An aspartate on a helix, next to a second aspartate and one turn from a phenylalanine, was the landmark of this site on the colicin D immunity protein domain-containing protein from Antrihabitans stalactiti.

Target sequence: MHDIRGAELKRGDRGGGLLPMIGRFVTGTSTAQEFELEYLIAFKNDVDRWPESQFALLDSLFADVDDYVADPALRAEVGGLDDDQLRDRARAVYESVGHNI

Starting minibinder, 90 residues: MKKYKLSKKTIKYFKELGIDYKELYKDGSEISKFESTAILLILVILKLTGKLTKEHIDDAKEFIKLAIKNYNKGLPSYSSIFYEYVQKNQ

Backbone model:
Amino acid sequence: MHDIRGAELKRGDRGGGLLPMIGRFVTGTSTAQEFELEYLIAFKNDVDRWPESQFALLDSLFADVDDYVADPALRAEVGGLDDDQLRDRARAVYESVGHNI
Amino acid sequence: MKKYKLSKKTIKYFKELGIDYKELYKDGSEISKFESTAILLILVILKLTGKLTKEHIDDAKEFIKLAIKNYNKGLPSYSSIFYEYVQKNQ
């Protein structure tokens, strides 16, 4: 039980903030599939802390995550972003939001 | 809060899961819609990875009701709680 709390703190996905999470994906430290789940949860936890212009960028990335389809066969059927396209969207947001901090 | 438009993937899988997301959001705020959408997207990911159970669907519906009911009360993020639940059961 107590060891689980230490492991959770090391993950940082609860209180690490959106920018470090986006940065890990942009630099290739996390995969698109890992980022997909992490961002879905973390965005909701931080939604009220951003100025409007930065929130708009982070909100657009939430929509891009929903549009991301990991499976190429499904993506051919329904459309959507692939790994590289999602990373490009995340990079643009990361640079824009990080620049203003 | 900005409006969120659901992807074709997500709409397809909500229909396949038997989730009437339009009825669920009928009385909710935009904030509760974000929480509900995150919970539903977790279900979609579980479906796509072959890990989805009936209990996940039943629990998600309850979490969505709580998110809608409590959206303006400063209560914990129901999508975060649901995500942790799913992580423990993978």
């Amino acid at each position: 039980m107590h060891d689980i709390r230490g492991a959770e703190l090391k993950r940082g996905d609860r209180g690490g903030g959106l920018l470090p999470m986006i940065g890990r994906f942009v630099t290739g430290t996390s995969t698109a599939q890992e980022f997909e789940l992490e961002y879905l949860i973390a965005f909701k936890n931080d939604v009220d802390r951003w100025p409007e212009s930065q929130f708009a960028l982070l909100d657009s990335l939430f929509a891009d995550v929903d549009d991301y389809v990991a499976d190429p066969a499904l993506r051919a059927e329904v459309g959507g972003l692939d790994d590289d396209q999602l990373r490009d969207r995340a990079r643009a947001v990361y640079e824009s939001v990080g620049h203003n901090i | 809060m900005k409006k969120y438009k659901l992807s074709k993937k997500t709409i397809k899988y909500f229909k396949e899961l038997g989730i009437d997301y339009k009825e669920l959001y009928k009385d909710g705020s935009e904030i509760s819609k974000f929480e509900s959408t995150a919970i539903l997207l977790i279900l979609v990911i579980l479906k796509l990875t072959g890990k989805l159970t009936k209990e996940h669907i039943d629990d998600a519906k309850e979490f969505i009701k709580l998110a809608i009911k409590n959206y303006n009360k400063g209560l914990p993020s129901y999508s975060s709680i649901f995500y942790e639940y799913v992580q423990k059961n993978q």

All structures were computed, and every binding outcome was predicted from them rather than measured. Each mutant was made from the current lead, the best binder up to that point.

## Mutant 1: Glu35 and Glu84

With proline in place of Glu35 and serine in place of Glu84, binding was expected to decrease relative to the starting design. Neither binder could be placed reliably on the target, so no contacts explained the difference. Proline can disrupt a helix, and position 35 lay in the binder's helix 3, but its effect was not isolated. The starting design remained the current lead.

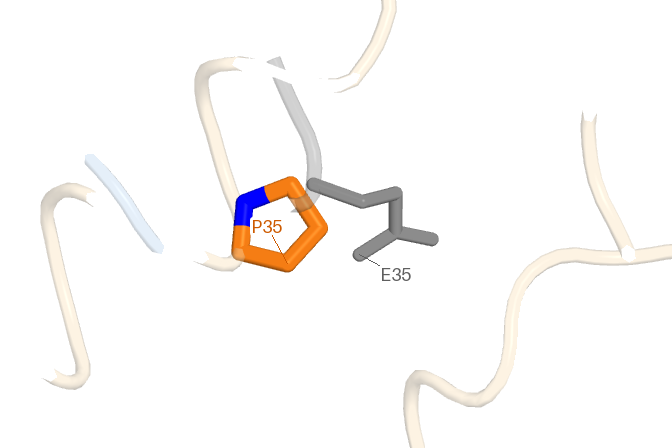
Proline (orange) in place of Glu35 (gray), with the old binder laid onto the new pose and no target residue, otherwise blue, near enough to draw. Throughout, dashed lines are the polar contacts of just the one model drawn; the text goes by what most predictions agree on, which may be fewer bonds.

## Mutant 2: Phe34

In simulations of the complex, the mutant with tyrosine in place of Phe34 was predicted to bind far more favorably than the current lead. A previously uncertain placement became well defined. From helix 3, the tyrosine rested against target Phe43, Asp59 and Phe62 and hydrogen-bonded to that aspartate. Tyrosine adds only a hydroxyl, which probably suited an aromatic patch with an acid at its edge. The mutation was kept.

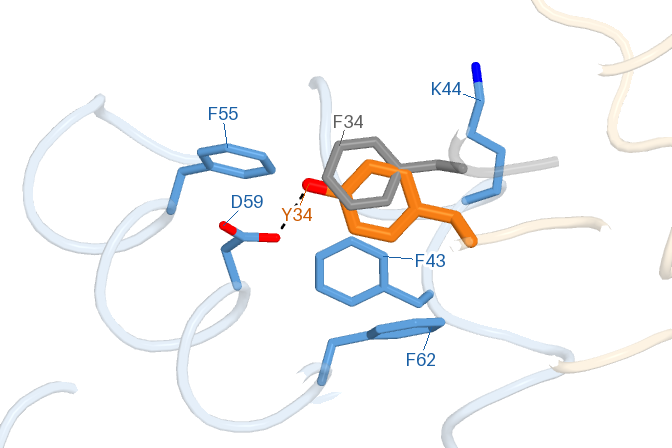
Tyrosine in place of Phe34, with target Phe43, Lys44, Phe55, Asp59 and Phe62.

## Mutant 3: Ser7, Leu75 and Tyr83

With tyrosine in place of Ser7, aspartate in place of Leu75 and tryptophan in place of Tyr83, predicted binding was greatly reduced. In the binder's loops, Ser7 had grazed target Asp66 and Leu75 had lacked a steady partner. Tyr83, in its helix 5, had touched target Ile41 and hydrogen-bonded to the backbone of target Glu8. The mutant had no dependable placement, leaving the cause unresolved, and was dropped.

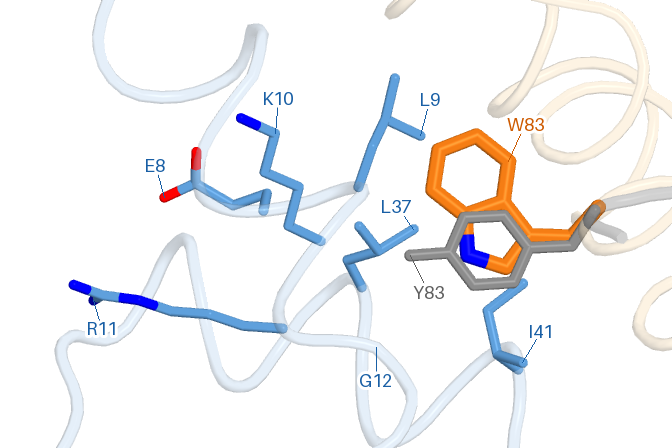
Tryptophan in place of Tyr83, laid onto the earlier pose, with target Glu8, Leu9, Arg11 and Ile41.

## Mutant 4: Ile45

Threonine in place of Ile45 gave a much worse binder by prediction. The isoleucine, in helix 3, had leaned on target Ile4 and Leu37, and without it no convincing complex emerged. This lead may have depended on that hydrophobic contact, which a smaller, polar side chain would supply less well. Isoleucine stayed.

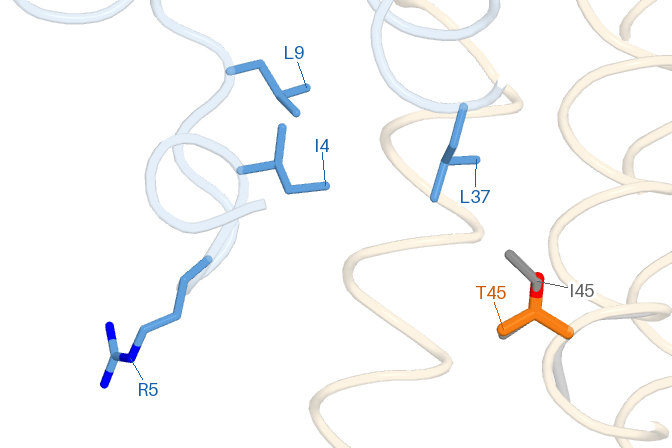
Threonine in place of Ile45, with target Ile4, Arg5, Leu9 and Leu37.

## Mutant 5: Lys8, Lys12 and Glu35

The complex with glutamate in place of both Lys8 and Lys12, and methionine in place of Glu35, was predicted to be far looser than the current lead's. In binder helix 1, Lys8 had brushed target Val78, while Lys12 had lain against target Leu74 and formed a salt bridge with target Glu77. Binder Glu35 had touched target Lys44. The mutant could not be placed with confidence and was discarded. Repulsion from target Glu77 was one possible contributor.

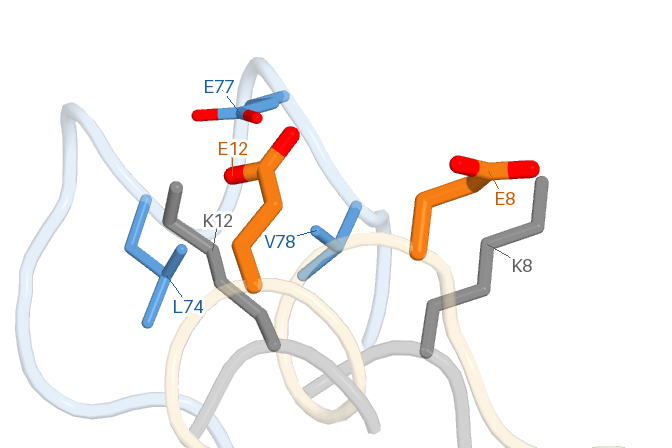
Glutamates in place of Lys8 and Lys12, laid onto the earlier pose, with target Leu74, Glu77 and Val78.

## Mutant 6: Leu6 and Thr37

Once isoleucine stood in place of Leu6 and valine in place of Thr37, binding was expected to increase. Loop position 6 went from no steady contact to a light touch on target Asp66. In helix 3, threonine had met target Phe62 and Asp66, whereas valine, similar in shape but nonpolar, met only the aspartate. The binder also shifted, and the contacts did not clearly explain the gain. Both mutations were carried forward.

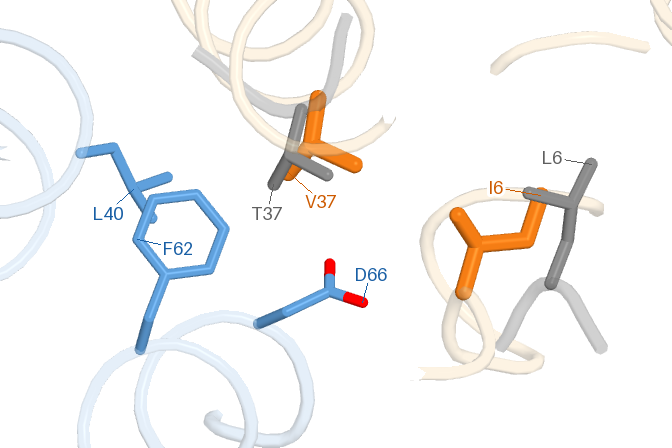
Valine in place of Thr37 and isoleucine in place of Leu6, with target Leu40, Phe62 and Asp66.

## Mutant 7: Ser80

In the modelled complex, phenylalanine in place of Ser80 made binding more favorable than for the current lead. The serine, in helix 5, had hydrogen-bonded to target Asn45 and the backbone of target Ile41. Phenylalanine lay against both instead, suggesting that covering this partly hydrophobic surface was worth more than those bonds. Elsewhere, binder Tyr34 reached target Lys44, and binder Tyr83 left target Leu37. This became the current lead.

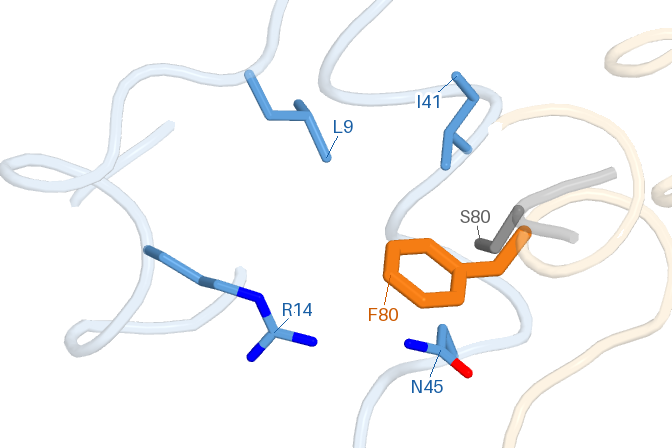
Phenylalanine in place of Ser80, with target Leu9, Arg14, Ile41 and Asn45.

## Mutant 8: Ile42, Thr49 and Lys51

With lysine in place of Ile42, isoleucine in place of Thr49 and arginine in place of Lys51, computed binding was sharply reduced. Binder Ile42 had skimmed target Leu37 and Ile41, Thr49 had been unengaged, and Lys51 had sat near the like charge of target Arg5. None of the replacements held a steady contact.

The binder moved, gaining contacts that included a salt bridge from its Glu35 to target Lys44. However, its Tyr34 lost packing against target Lys44 and Asp59, and its Ile45 left target Leu37. A charge at position 42, facing hydrophobic residues from helix 3, may have contributed. None was kept.

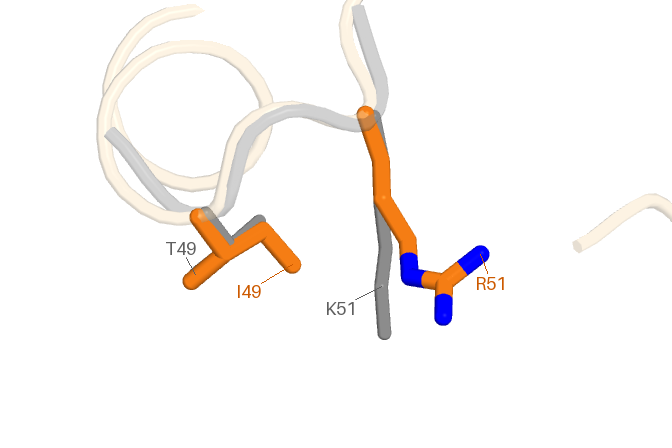
Arginine in place of Lys51 and isoleucine in place of Thr49, with the old binder laid onto the new pose and no target residue in range.

## Mutant 9: Lys5, Lys9 and Ile31

Glycine in place of Lys5, histidine in place of Lys9 and lysine in place of Ile31 made a far worse predicted binder. Binder Lys5 and Ile31 had only grazed target Asp66 and Lys44, respectively. Lys9, in binder helix 1, had done much more on the target: a salt bridge to Glu36, hydrogen bonds to the Asp66 and Tyr68 backbones, and contact with Val69. Losing that network was a plausible cause, though the mutant offered no reliable structure to check. It was set aside.

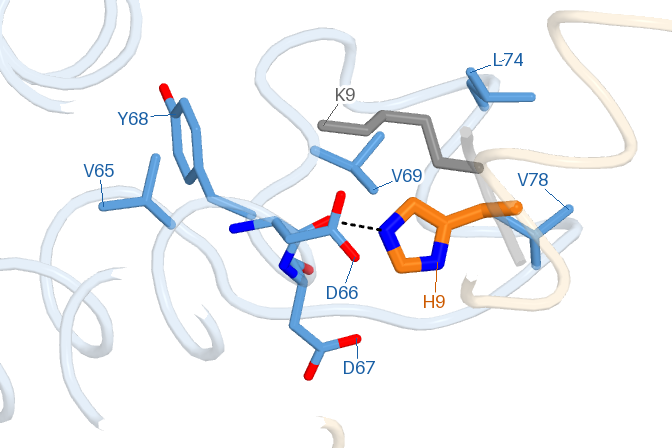
Histidine in place of Lys9, with target Asp66, Asp67, Tyr68 and Val69.

## Mutant 10: Lys9

The complex bearing only leucine in place of Lys9 was predicted to be much looser than the current lead's. Leucine touched target Val78 but made none of the lysine's contacts. Binder Val37 also lost target Asp66, and binder Leu41 lost target Leu37. This spot seemed to need a long side chain with a positive tip, able to serve both a carboxylate and backbone carbonyls. Lysine stayed.

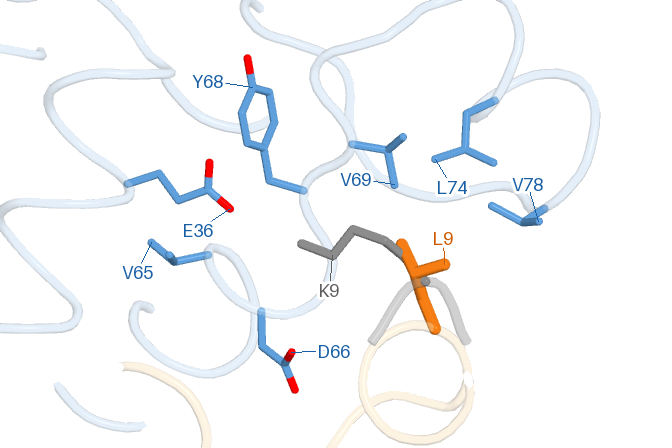
Leucine in place of Lys9, with target Glu36, Asp66, Tyr68, Val69 and Val78.

## Mutant 11: Ile45, Leu48 and Ile81

With threonine in place of Ile45, glutamate in place of Leu48 and leucine in place of Ile81, binding was expected to increase over the current lead. Threonine kept target Ile4 and gave up target Leu37, but now touched and hydrogen-bonded to target Arg5. One turn along helix 3, previously unengaged position 48 formed a salt bridge with the same arginine. Position 81 still had no steady partner, and binder Ala38 gained target Ile41.

Threonine alone had fared badly in an earlier lead, so its value apparently depended on context, perhaps the neighboring glutamate or the intervening mutations. All three were carried forward.

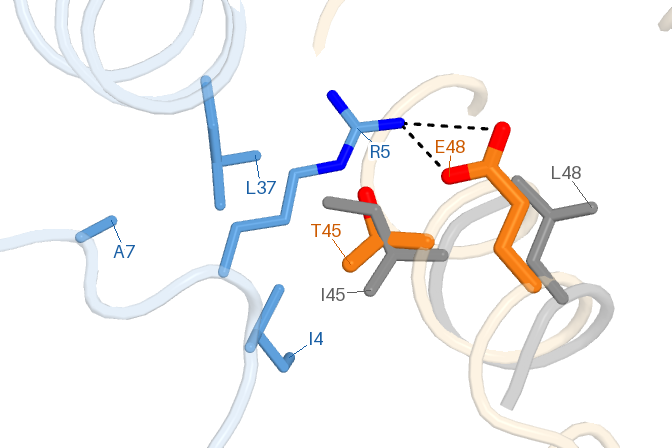
Threonine in place of Ile45 and glutamate in place of Leu48, with target Ile4, Arg5, Ala7 and Leu37.

## Mutant 12: Ala38

In simulation, the mutant with isoleucine in place of Ala38 was predicted to bind less favorably than the current lead. From helix 3, alanine had met target Leu40 and Ile41, and isoleucine added target Lys44 and Phe62. Polar contacts also appeared from binder Glu35 and Ser77. Yet binder Tyr34, Ile42 and Leu75 lost their packing against target Asp59, Ile41 and Val47, respectively. The extra bulk probably wedged neighboring surfaces apart, and alanine was retained.

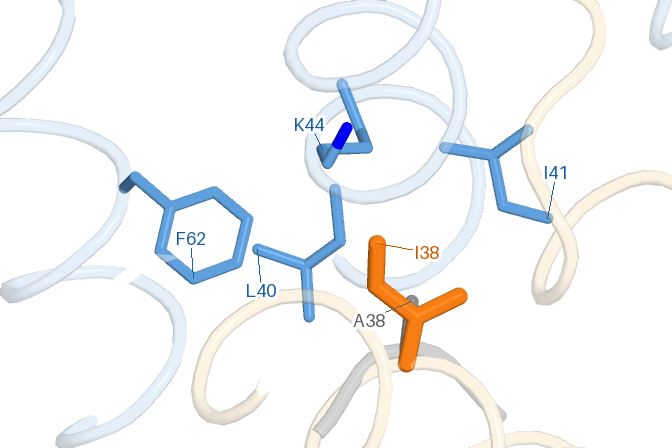
Isoleucine in place of Ala38, with target Leu40, Ile41, Lys44 and Phe62.

## Mutant 13: Ser7, Lys12 and Glu84

With asparagine in place of Ser7, isoleucine in place of Lys12 and glutamine in place of Glu84, modelled binding was greatly reduced. Binder Ser7 had by now been gripping both the side chain and backbone of target Asp66, a hold that asparagine only partly preserved. Isoleucine kept target Leu74 but lost the salt bridge to target Glu77, and glutamine lost the one to target Arg11.

The binder shifted. Despite new contacts from its Lys8 and Ser77, its Tyr4, Thr10 and Tyr34 lost links to target Ala63, Asp66 and Phe43, respectively. The polar losses may have added up, and the mutant was dropped.

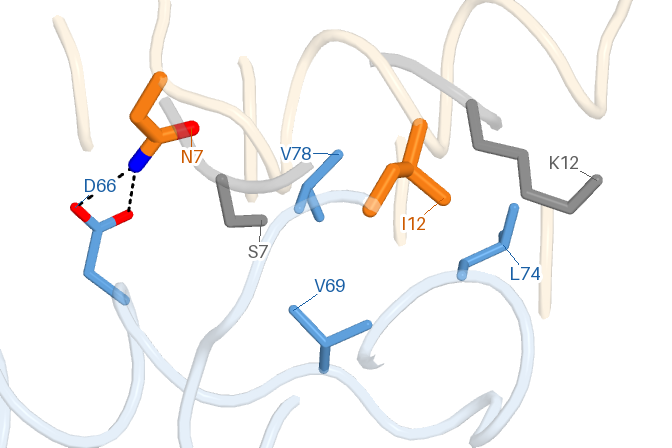
Isoleucine in place of Lys12 and asparagine in place of Ser7, with the old binder laid onto the new pose beside target Asp66, Val69, Leu74 and Val78.

## Mutant 14: Lys2, Asp59 and Gly74

Serine in place of Lys2, glutamate in place of the binder's Asp59 and proline in place of Gly74 brought essentially no change in predicted binding. The lysine, in a loop, had only brushed the target's Asp59, and serine let that go. The other positions, in helix 4 and a loop, made no steady contact before or after, which probably explained their tolerance. The current lead stood.

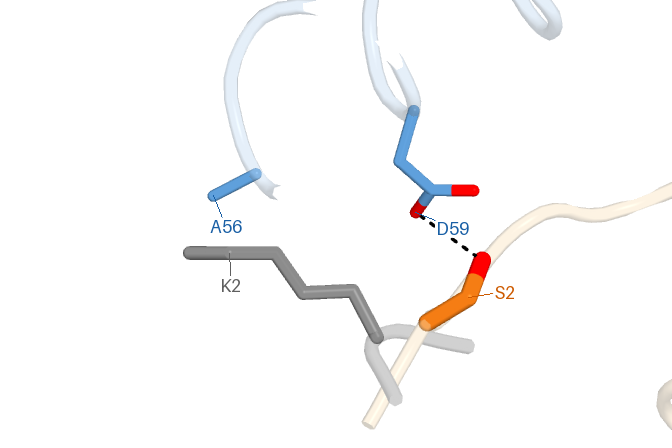
Serine in place of Lys2, with target Ala56 and Asp59.

## Mutant 15: Phe80

The complex with leucine in place of Phe80 was predicted to be about as tight as the current lead's. Both side chains covered target Arg11, Ile41 and Asn45. Nearby, binder Pro76 reached target Arg11, and binder Ser77 exchanged packing for a hydrogen bond with target Asn45. Hydrophobic bulk therefore seemed sufficient here, with no need for a ring. Phenylalanine remained.

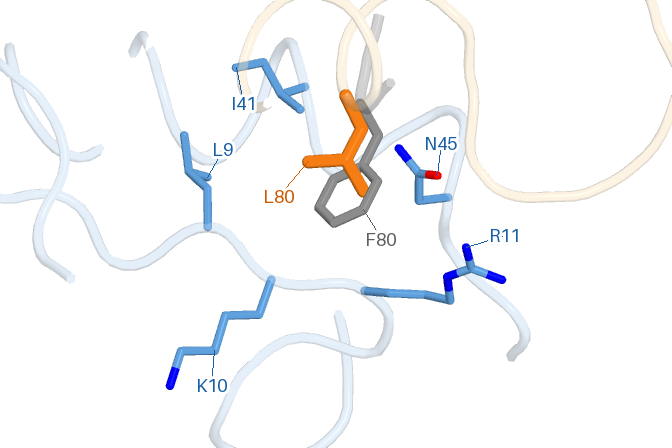
Leucine in place of Phe80, with target Leu9, Arg11, Ile41 and Asn45.

## Mutant 16: Val44

Once phenylalanine stood in place of Val44, binding was expected to decrease. Neither side chain at this helix 3 position steadily touched the target, while binder Val37 gained target Leu40 and binder Phe80 gained target Leu9. The contacts did not account for the decline, though the ring might have strained the binder's own packing. Valine was kept.

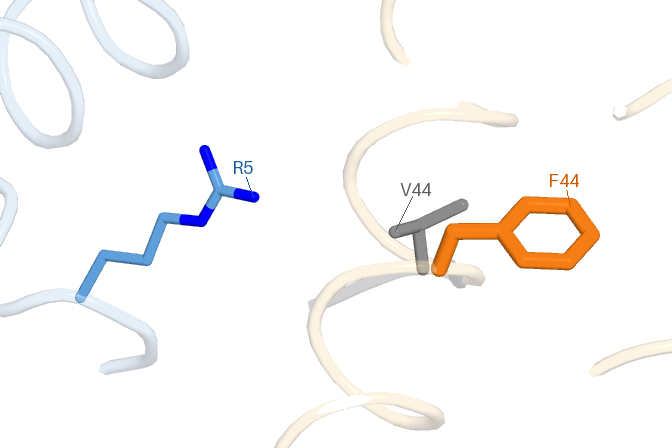
Phenylalanine in place of Val44, with target Arg5.

## Mutant 17: Ile31 and Leu41

In simulations, the mutant with glutamate in place of Ile31 and lysine in place of Leu41 was predicted to bind less favorably than the current lead. In helix 3, position 31 grazed target Lys44 either way. At position 41, lysine kept target Glu36 and Leu40, lost target Leu37 and formed a salt bridge with that glutamate.

Binder Lys9, meanwhile, switched its bridge from target Glu36 to target Asp67, and binder Ser7 loosened its hold on target Asp66. The new lysine may have competed for an acid that was already paired, although it was not tried alone. Neither mutation was kept.

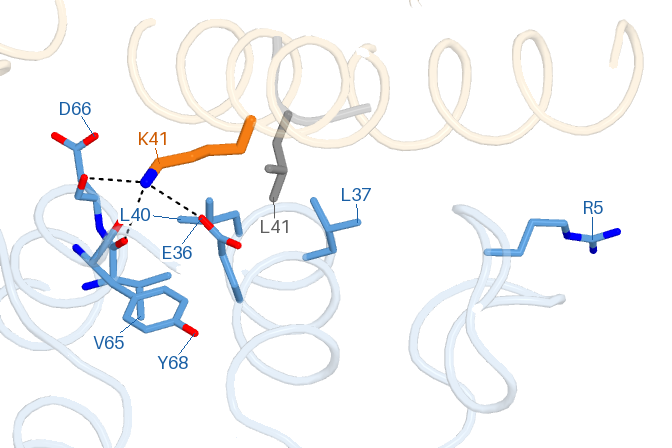
Lysine in place of Leu41, with target Glu36, Leu37, Leu40 and Asp66.

## The final design

Mutant 11 was the best overall, with a confidently modelled interface and far better predicted binding than the start. It carried isoleucine in place of Leu6, tyrosine in place of Phe34, valine in place of Thr37, threonine in place of Ile45, glutamate in place of Leu48, phenylalanine in place of Ser80 and leucine in place of Ile81.

Final sequence: MKKYKISKKTIKYFKELGIDYKELYKDGSEISKYESVAILLILVTLKETGKLTKEHIDDAKEFIKLAIKNYNKGLPSYSFLFYEYVQKNQ

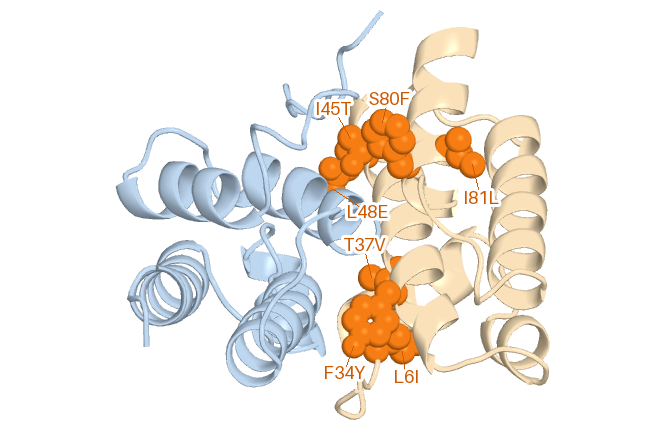
The final complex, with the target pale blue, the binder pale orange and side chains that differ from the start as orange spheres.

On the evidence of single mutations, the predictions favored a binder with tyrosine at 34 for target Phe43, Asp59 and Phe62, and lysine at 9 for target Glu36 and the nearby backbone. They also favored a small residue at 38 against target Leu40 and Ile41, and phenylalanine or leucine at 80 over target Ile41 and Asn45.

Grouped mutations suggested, less firmly, serine at 7 for target Asp66, hydrophobic side chains at 41 and 42, and complementary charges around the edge: binder Lys12, Glu48 and Glu84 opposite target Glu77, Arg5 and Arg11. The predictions disfavored extra bulk at binder positions 38 and 44, combinations placing lysine at 41 or 42, and threonine at 45 without the supporting changes found in the final design.